# Nanobody substitutions against a chagasin family inhibitor

The target was the chagasin family peptidase inhibitor I42 from Nocardioides.

Target sequence: MSSTRPRVHVVEDPAAGQVVELSAGSQLELRFRRRFSGGTWQVSGRPGHLVPLVEDSHEITFLVFSGPGEGHEAPLRLVRRRDTQGDPYEVRELRVVCAG

Starting nanobody, numbered sequentially: QVQLQESGGGLVQAGDSLRLSCAASGRDLSRDMMGWFRQAPGKEREFVAASGRSTYYADSVKGRFTISRNNAKNTVYLQMNSLKPEDTAVYYCVAFIREFDPSRGHPAFYMYWGQGTQVTVSS

The two are predicted to dock like this:
Amino acid sequence: MSSTRPRVHVVEDPAAGQVVELSAGSQLELRFRRRFSGGTWQVSGRPGHLVPLVEDSHEITFLVFSGPGEGHEAPLRLVRRRDTQGDPYEVRELRVVCAG
Amino acid sequence: QVQLQESGGGLVQAGDSLRLSCAASGRDLSRDMMGWFRQAPGKEREFVAASGRSTYYADSVKGRFTISRNNAKNTVYLQMNSLKPEDTAVYYCVAFIREFDPSRGHPAFYMYWGQGTQVTVSS
């Protein structure tokens, strides 16, 4: 049985509206700057072809796969909250495009 | 040296159920994400379901397929209900194992694949 070394796309501090072009079977790693004042990024919506592998306060990693077209149009929606029960104070939506 | 072995595939009629199993050896995978992909003839391999801290499903199988695990047996299962001819494919088990990637100088999730099991759904 074989293993596959992953292709990893790294996006530091993703910007609102950013378009990220990825290949099928790759991984998307989002990295966020640490902030003195706190707050954490969370996924509130994702296209169906992204599966979270890691989701913590500083790093979110997804497996990227090519589906039959479903879910490709949905944005990757990231929200930032000061605590888990509060309203988000920052929202960023990314468009993920799978080119392969 | 992770090895994955799928079983439970076969030929069934539309509307039937099948349960796939994937037994892992060489590593206790209870803390690793495991899942299922499938590949129909002439198509690319597509995601079906994954089980880690949570469970995830492709839209095309939600409500019909259920992924589950027995960590004591180091085994993941895919219960497939209400099968359709469109579900015909080779089903592959996969494990995602975080390993150091020397080309990046950072960990990445390596994918370990089984050999696949054929599921054929006739109309």

All structures and binding outcomes here are computed predictions, with no affinity measurements behind them.

## D to W at position 101

In the nanobody's CDR3, D101 formed a salt bridge with target R5. With tryptophan there, the candidate was expected to be a weaker binder than the starting design, which remained the running best. W101 only grazed R5, and nearby S103 and R104 of the nanobody lost target contacts. The charge pair probably helped position this loop.

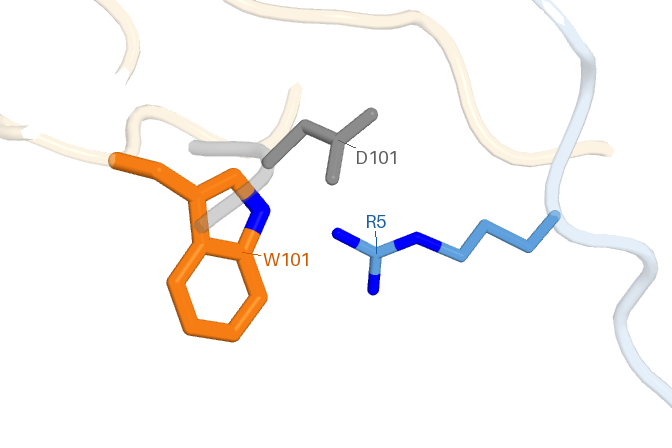
D to W at position 101 beside R5, with the old side chain gray, the new one orange and target residues blue. In every panel, a dashed line is a polar contact in that particular model; the text counts only contacts that most of the models share.

## Y to L at position 56, R to K at 98, Y to L at 110

CDR2 residue Y56 lay against target V51 and P52. In CDR3, R98 brushed target E59, while Y110 rested on target R5 and P6. A weaker binder was expected, and the substitutions were dropped. L56 reached only P52, L110 only R5, and K98 had no steady partner. Reduced packing may explain the result, though no substitution could be singled out.

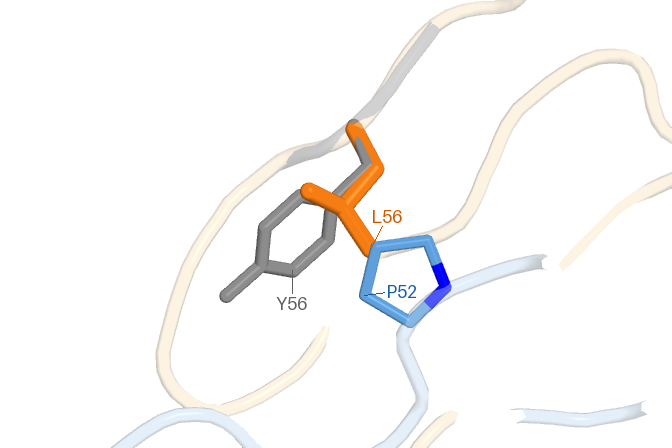
Y to L at position 56, near target P52.

## F to S at position 109

F109 in CDR3 packed against target L53, V54 and T61, and its backbone hydrogen-bonded to target Q27. The serine candidate was expected to be a much weaker binder and was discarded. No reliable pose emerged, perhaps because a small polar side chain could not cover this largely hydrophobic patch.

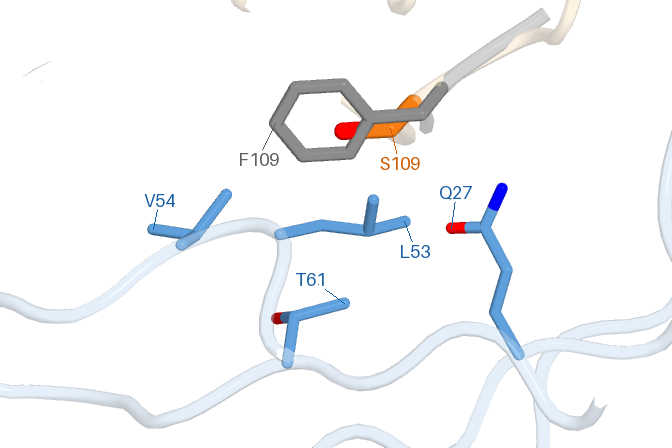
F to S at position 109, with target Q27, L53, V54 and T61.

## F to V at position 109

The same phenylalanine, lying across target L53, V54 and T61, was next replaced by valine. Expected to be a stronger binder, this candidate became the running best. V109 kept the Q27 backbone bond and L53 packing. Meanwhile, nanobody R53, R98 and H106 gained contacts with target E55, V54 and E29, respectively. A compact hydrophobic group may have covered L53 while letting neighboring residues settle closer.

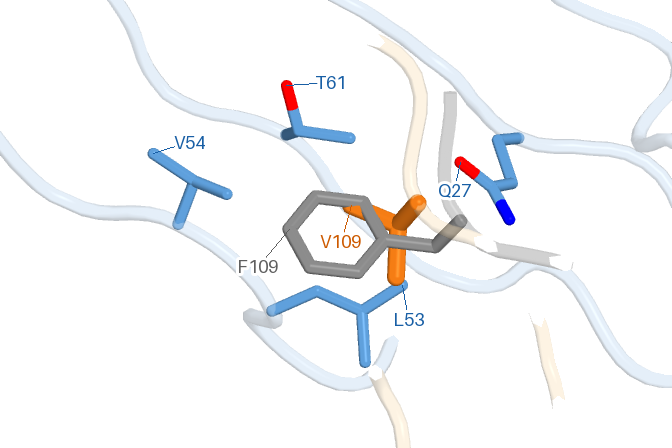
F to V at position 109, with target Q27, L53, V54 and T61.

## M to T at position 33, G to R at 52

M33 in CDR1 touched target V51, whereas G52 in CDR2 had no steady contact. Together the substitutions gave what was expected to be a stronger binder, and both were carried forward. T33 packed against target L53. R52 also lay against L53, hydrogen-bonded to its backbone and formed a salt bridge with target E55, although nanobody R53 lost its bond to the E55 backbone. The new charge pair plausibly helped, but neither substitution was tested alone.

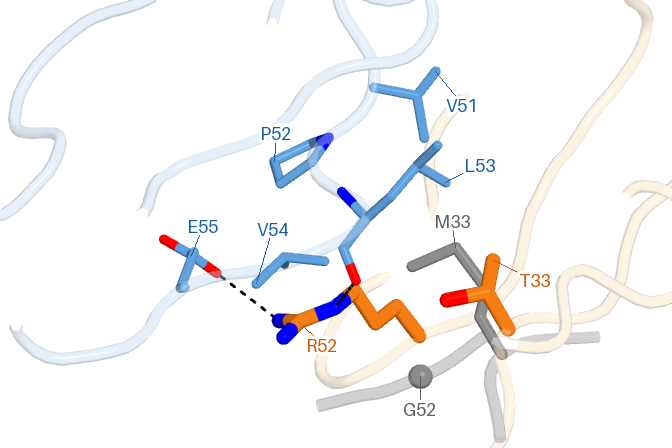
M to T at position 33 and G to R at 52, along target V51 to E55.

## F to Y at position 96, Y to I at 110, M to E at 111

Within CDR3, F96 covered target L53 and L63, Y110 contacted target R5 and P6, and M111 shared a backbone hydrogen bond with target T4. This combination was expected to be a stronger binder and became the running best. Y96 preserved the leucine contacts, while I110 only skimmed target S3 and T4. E111 kept the backbone bond, packed against P6 and hydrogen-bonded to target Q27. Those additions may have outweighed the packing lost at 110, though individual contributions were unresolved.

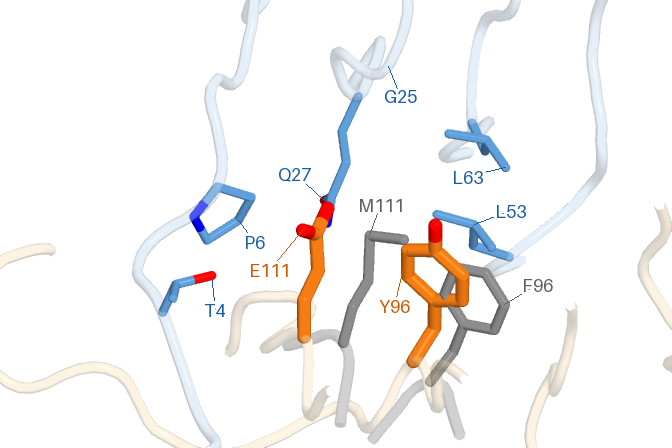
M to E at position 111 and F to Y at 96, with target T4, P6, Q27, L53 and L63.

## E to Q at position 111

Nanobody E111, which contacted target T4, P6 and Q27, was exchanged for its neutral amide. The result was expected to be a weaker binder, so glutamate stayed. Q111 retained the T4 and P6 contacts but lost the Q27 hydrogen bond. Because the side chains are similar in size, this suggested that the carboxylate mattered as a hydrogen-bond acceptor.

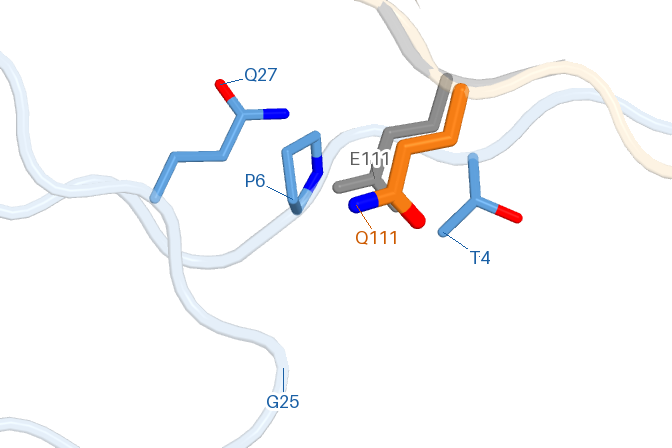
E to Q at position 111, with target T4, P6 and Q27.

## Y to T at position 96

Nanobody Y96 spanned target L53 and L63. Threonine gave a candidate expected to be a far weaker binder, and tyrosine was retained. The complex could not be modelled confidently. Threonine was probably too short to cover leucines that both phenylalanine and tyrosine had reached.

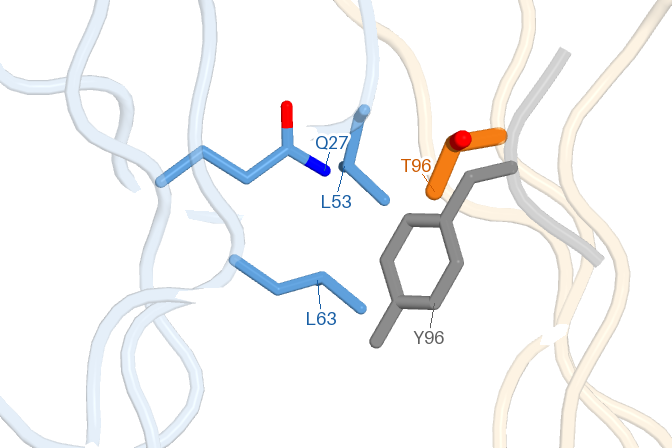
Y to T at position 96, with target Q27, L53 and L63.

## R to I at position 98, S to W at 103, R to E at 104

In CDR3, R98 packed against target V54 and formed salt bridges with target D56 and E59. S103 hydrogen-bonded to target R5, and R104 paired with target E29 despite lying near positively charged R31. The candidate was rejected, being expected to be a much weaker binder. I98 kept only V54, W103 had no lasting partner, and E104 barely reached R5. Lost charge complementarity was a likely contributor.

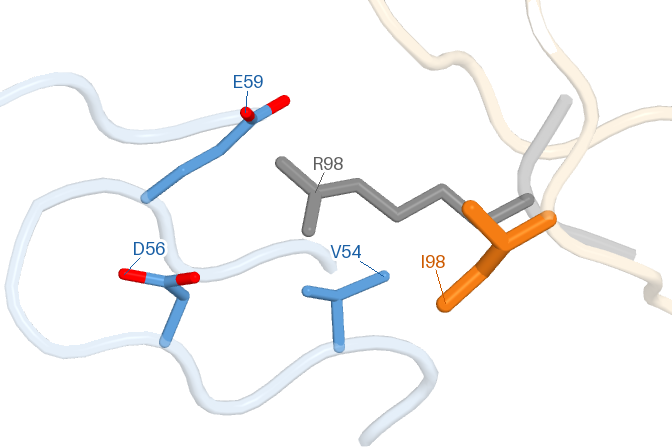
R to I at position 98, with target V54, D56 and E59.

## T to L at position 33, H to Q at 106, V to F at 109

Nanobody T33 touched target L53 and hydrogen-bonded to the target P52 backbone. In CDR3, H106 leaned on target R31, and V109 on target Q27 and L53. These substitutions were expected to make a weaker binder and were not kept. L33 exchanged its hydrogen bond for packing on target V51, and Q106 hydrogen-bonded to R31. F109 regained target V54 and T61, while nanobody R98 lost V54 and D56. The ring may have crowded R98, consistent with the earlier valine result.

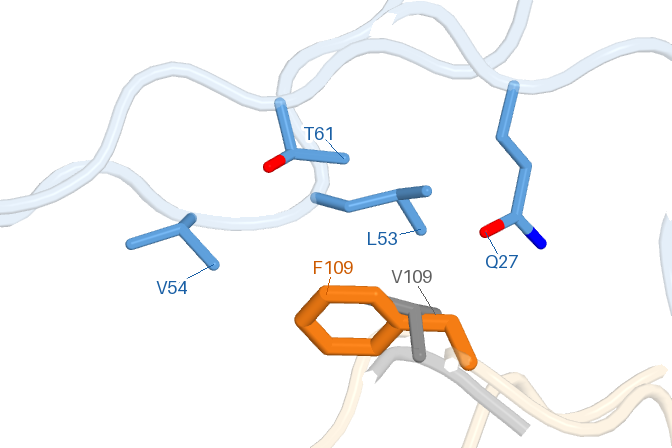
V to F at position 109, with target Q27, L53, V54 and T61.

## Y to F at position 56, Y to F at 112

Nanobody Y56 rested against target R46, V51 and P52, and CDR3 residue Y112 against target S3. Removing both hydroxyls was expected to yield a weaker binder, so the tyrosines stayed. Both rings kept their partners. Nanobody H106 lost target R31 while W113 gained a bond to target T4, leaving no clear explanation in the contacts.

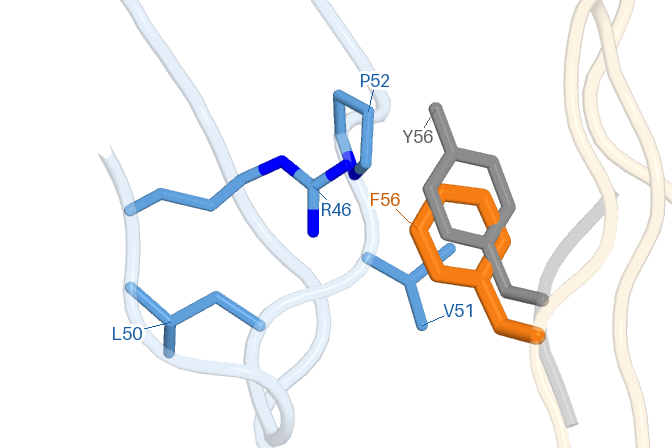
Y to F at position 56, with target R46, V51 and P52.

## Y to T at position 56, R to G at 104

These substitutions replaced the nanobody ring lying on target R46, V51 and P52, and the arginine paired with target E29. A weaker binder was the expected result, leaving the running best unchanged. The nanobody adopted a different pose, with T56 along target P52 to V54 and G104 lacking steady contact. Either lost anchor could have allowed the shift.

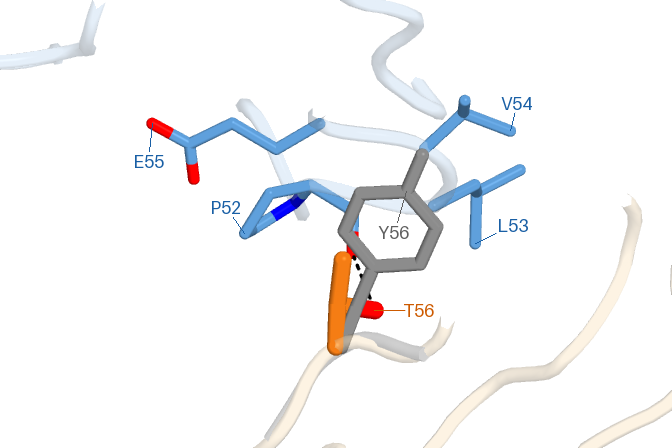
Y to T at position 56, along target P52 to E55.

## Y to R at position 56, A to L at 58

In CDR2, Y56 covered target R46, V51 and P52, while A58 lightly touched target F65. This candidate was expected to be a far weaker binder and was set aside. R56 sat near the like charge of R46, L58 found no steady partner, and nanobody R52 lost its salt bridge to target E55. Repulsion and lost packing probably contributed.

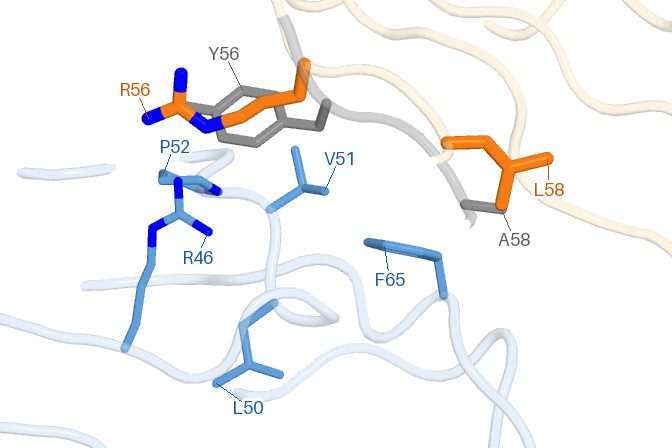
Y to R at position 56 and A to L at 58, with target R46, V51, P52 and F65.

## Y to N at position 56

Here only the nanobody tyrosine against target R46, V51 and P52 changed. Asparagine was expected to make a much weaker binder and was not adopted. N56 hydrogen-bonded to R46 and touched V51, but lost P52, and nanobody R52 again parted from target E55. A hydrogen bond apparently could not replace the ring's broad packing.

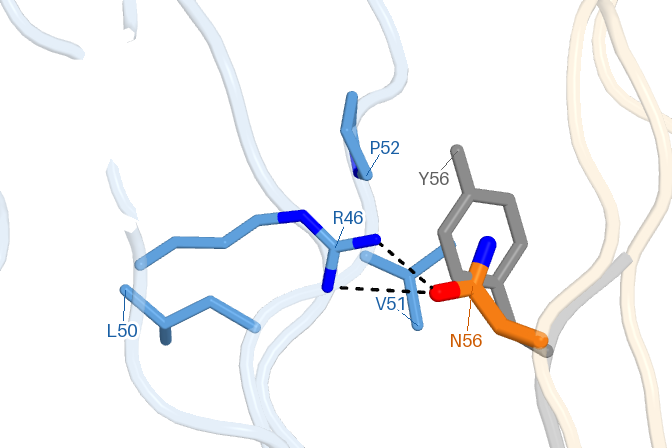
Y to N at position 56, with target R46, V51 and P52.

## P to S at position 107, E to R at 111

In CDR3, P107 grazed target R31, and E111 engaged target T4, P6 and Q27. The expectation was a much weaker binder, so neither substitution was kept. Both new residues lacked steady contacts, and nanobody S103 lost its bond to target R5. Charge reversal, a loop loosened by losing proline, or both may have been responsible.

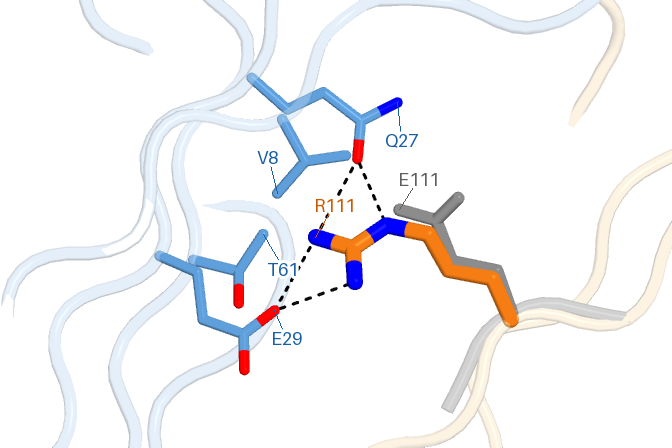
E to R at position 111, with target V8, Q27, E29 and T61.

## R to Y at position 52, Y to R at 96, E to S at 111

Nanobody R52 paired with target E55, Y96 covered target L53 and L63, and E111 contacted target T4, P6 and Q27. Expected to be a far weaker binder, the candidate was discarded. It had no dependable pose. Placing a charge against the leucines while removing polar anchors could explain this, but the effects were inseparable.

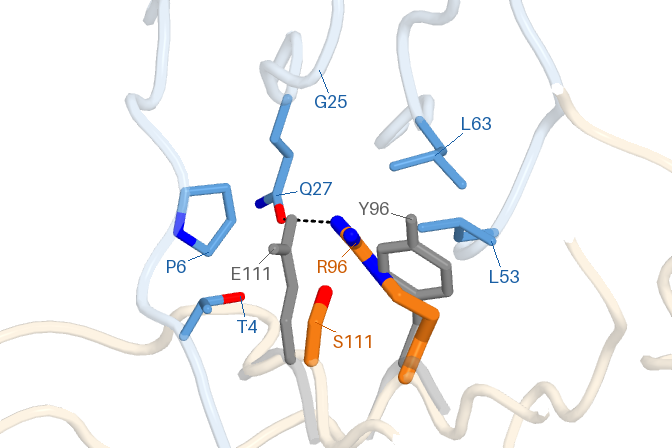
Y to R at position 96 and E to S at 111, with target T4, P6, Q27, L53 and L63.

## The resulting design and the target's preferences

The best design overall carried T33, R52, Y96, V109, I110 and E111. It had a confidently modelled interface and was expected to be a much stronger binder than the start.

Final nanobody: QVQLQESGGGLVQAGDSLRLSCAASGRDLSRDTMGWFRQAPGKEREFVAASRRSTYYADSVKGRFTISRNNAKNTVYLQMNSLKPEDTAVYYCVAYIREFDPSRGHPAVIEYWGQGTQVTVSS

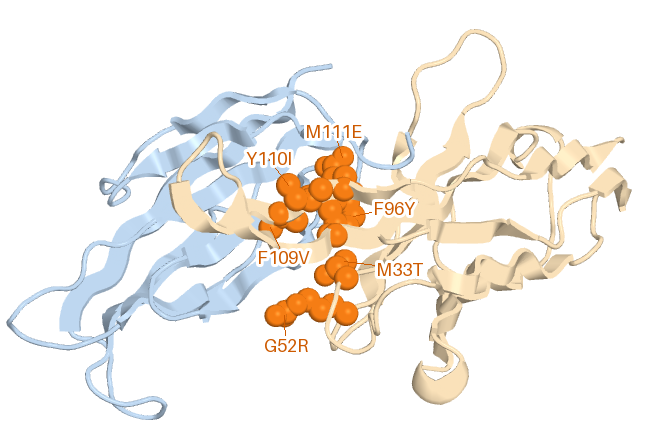
The final complex, with the target pale blue, the nanobody pale orange and substituted side chains as orange spheres.

The predictions favored hydrophobic coverage of target V51, P52, L53, L63 and F65. On the nanobody, that meant an aromatic ring at 96, tyrosine at 56 and compact valine at 109, alongside framework F37 and F47, which were never varied.

Around this patch, they favored complementary polar groups: nanobody D101 against target R5, E111 toward Q27, and arginines at 52, 98 and 104 facing target E55, D56/E59 and E29, respectively. The arginines, like T33, were supported only by combined substitutions. Nanobody positions 111 and 113 also made backbone hydrogen bonds with the target's N-terminus.

The predictions argued against small polar side chains at nanobody positions 56, 96 and 109, phenylalanine in place of V109, and removing the carboxylates at 101 or 111. Less certainly, they disfavored a positive charge beside target R46.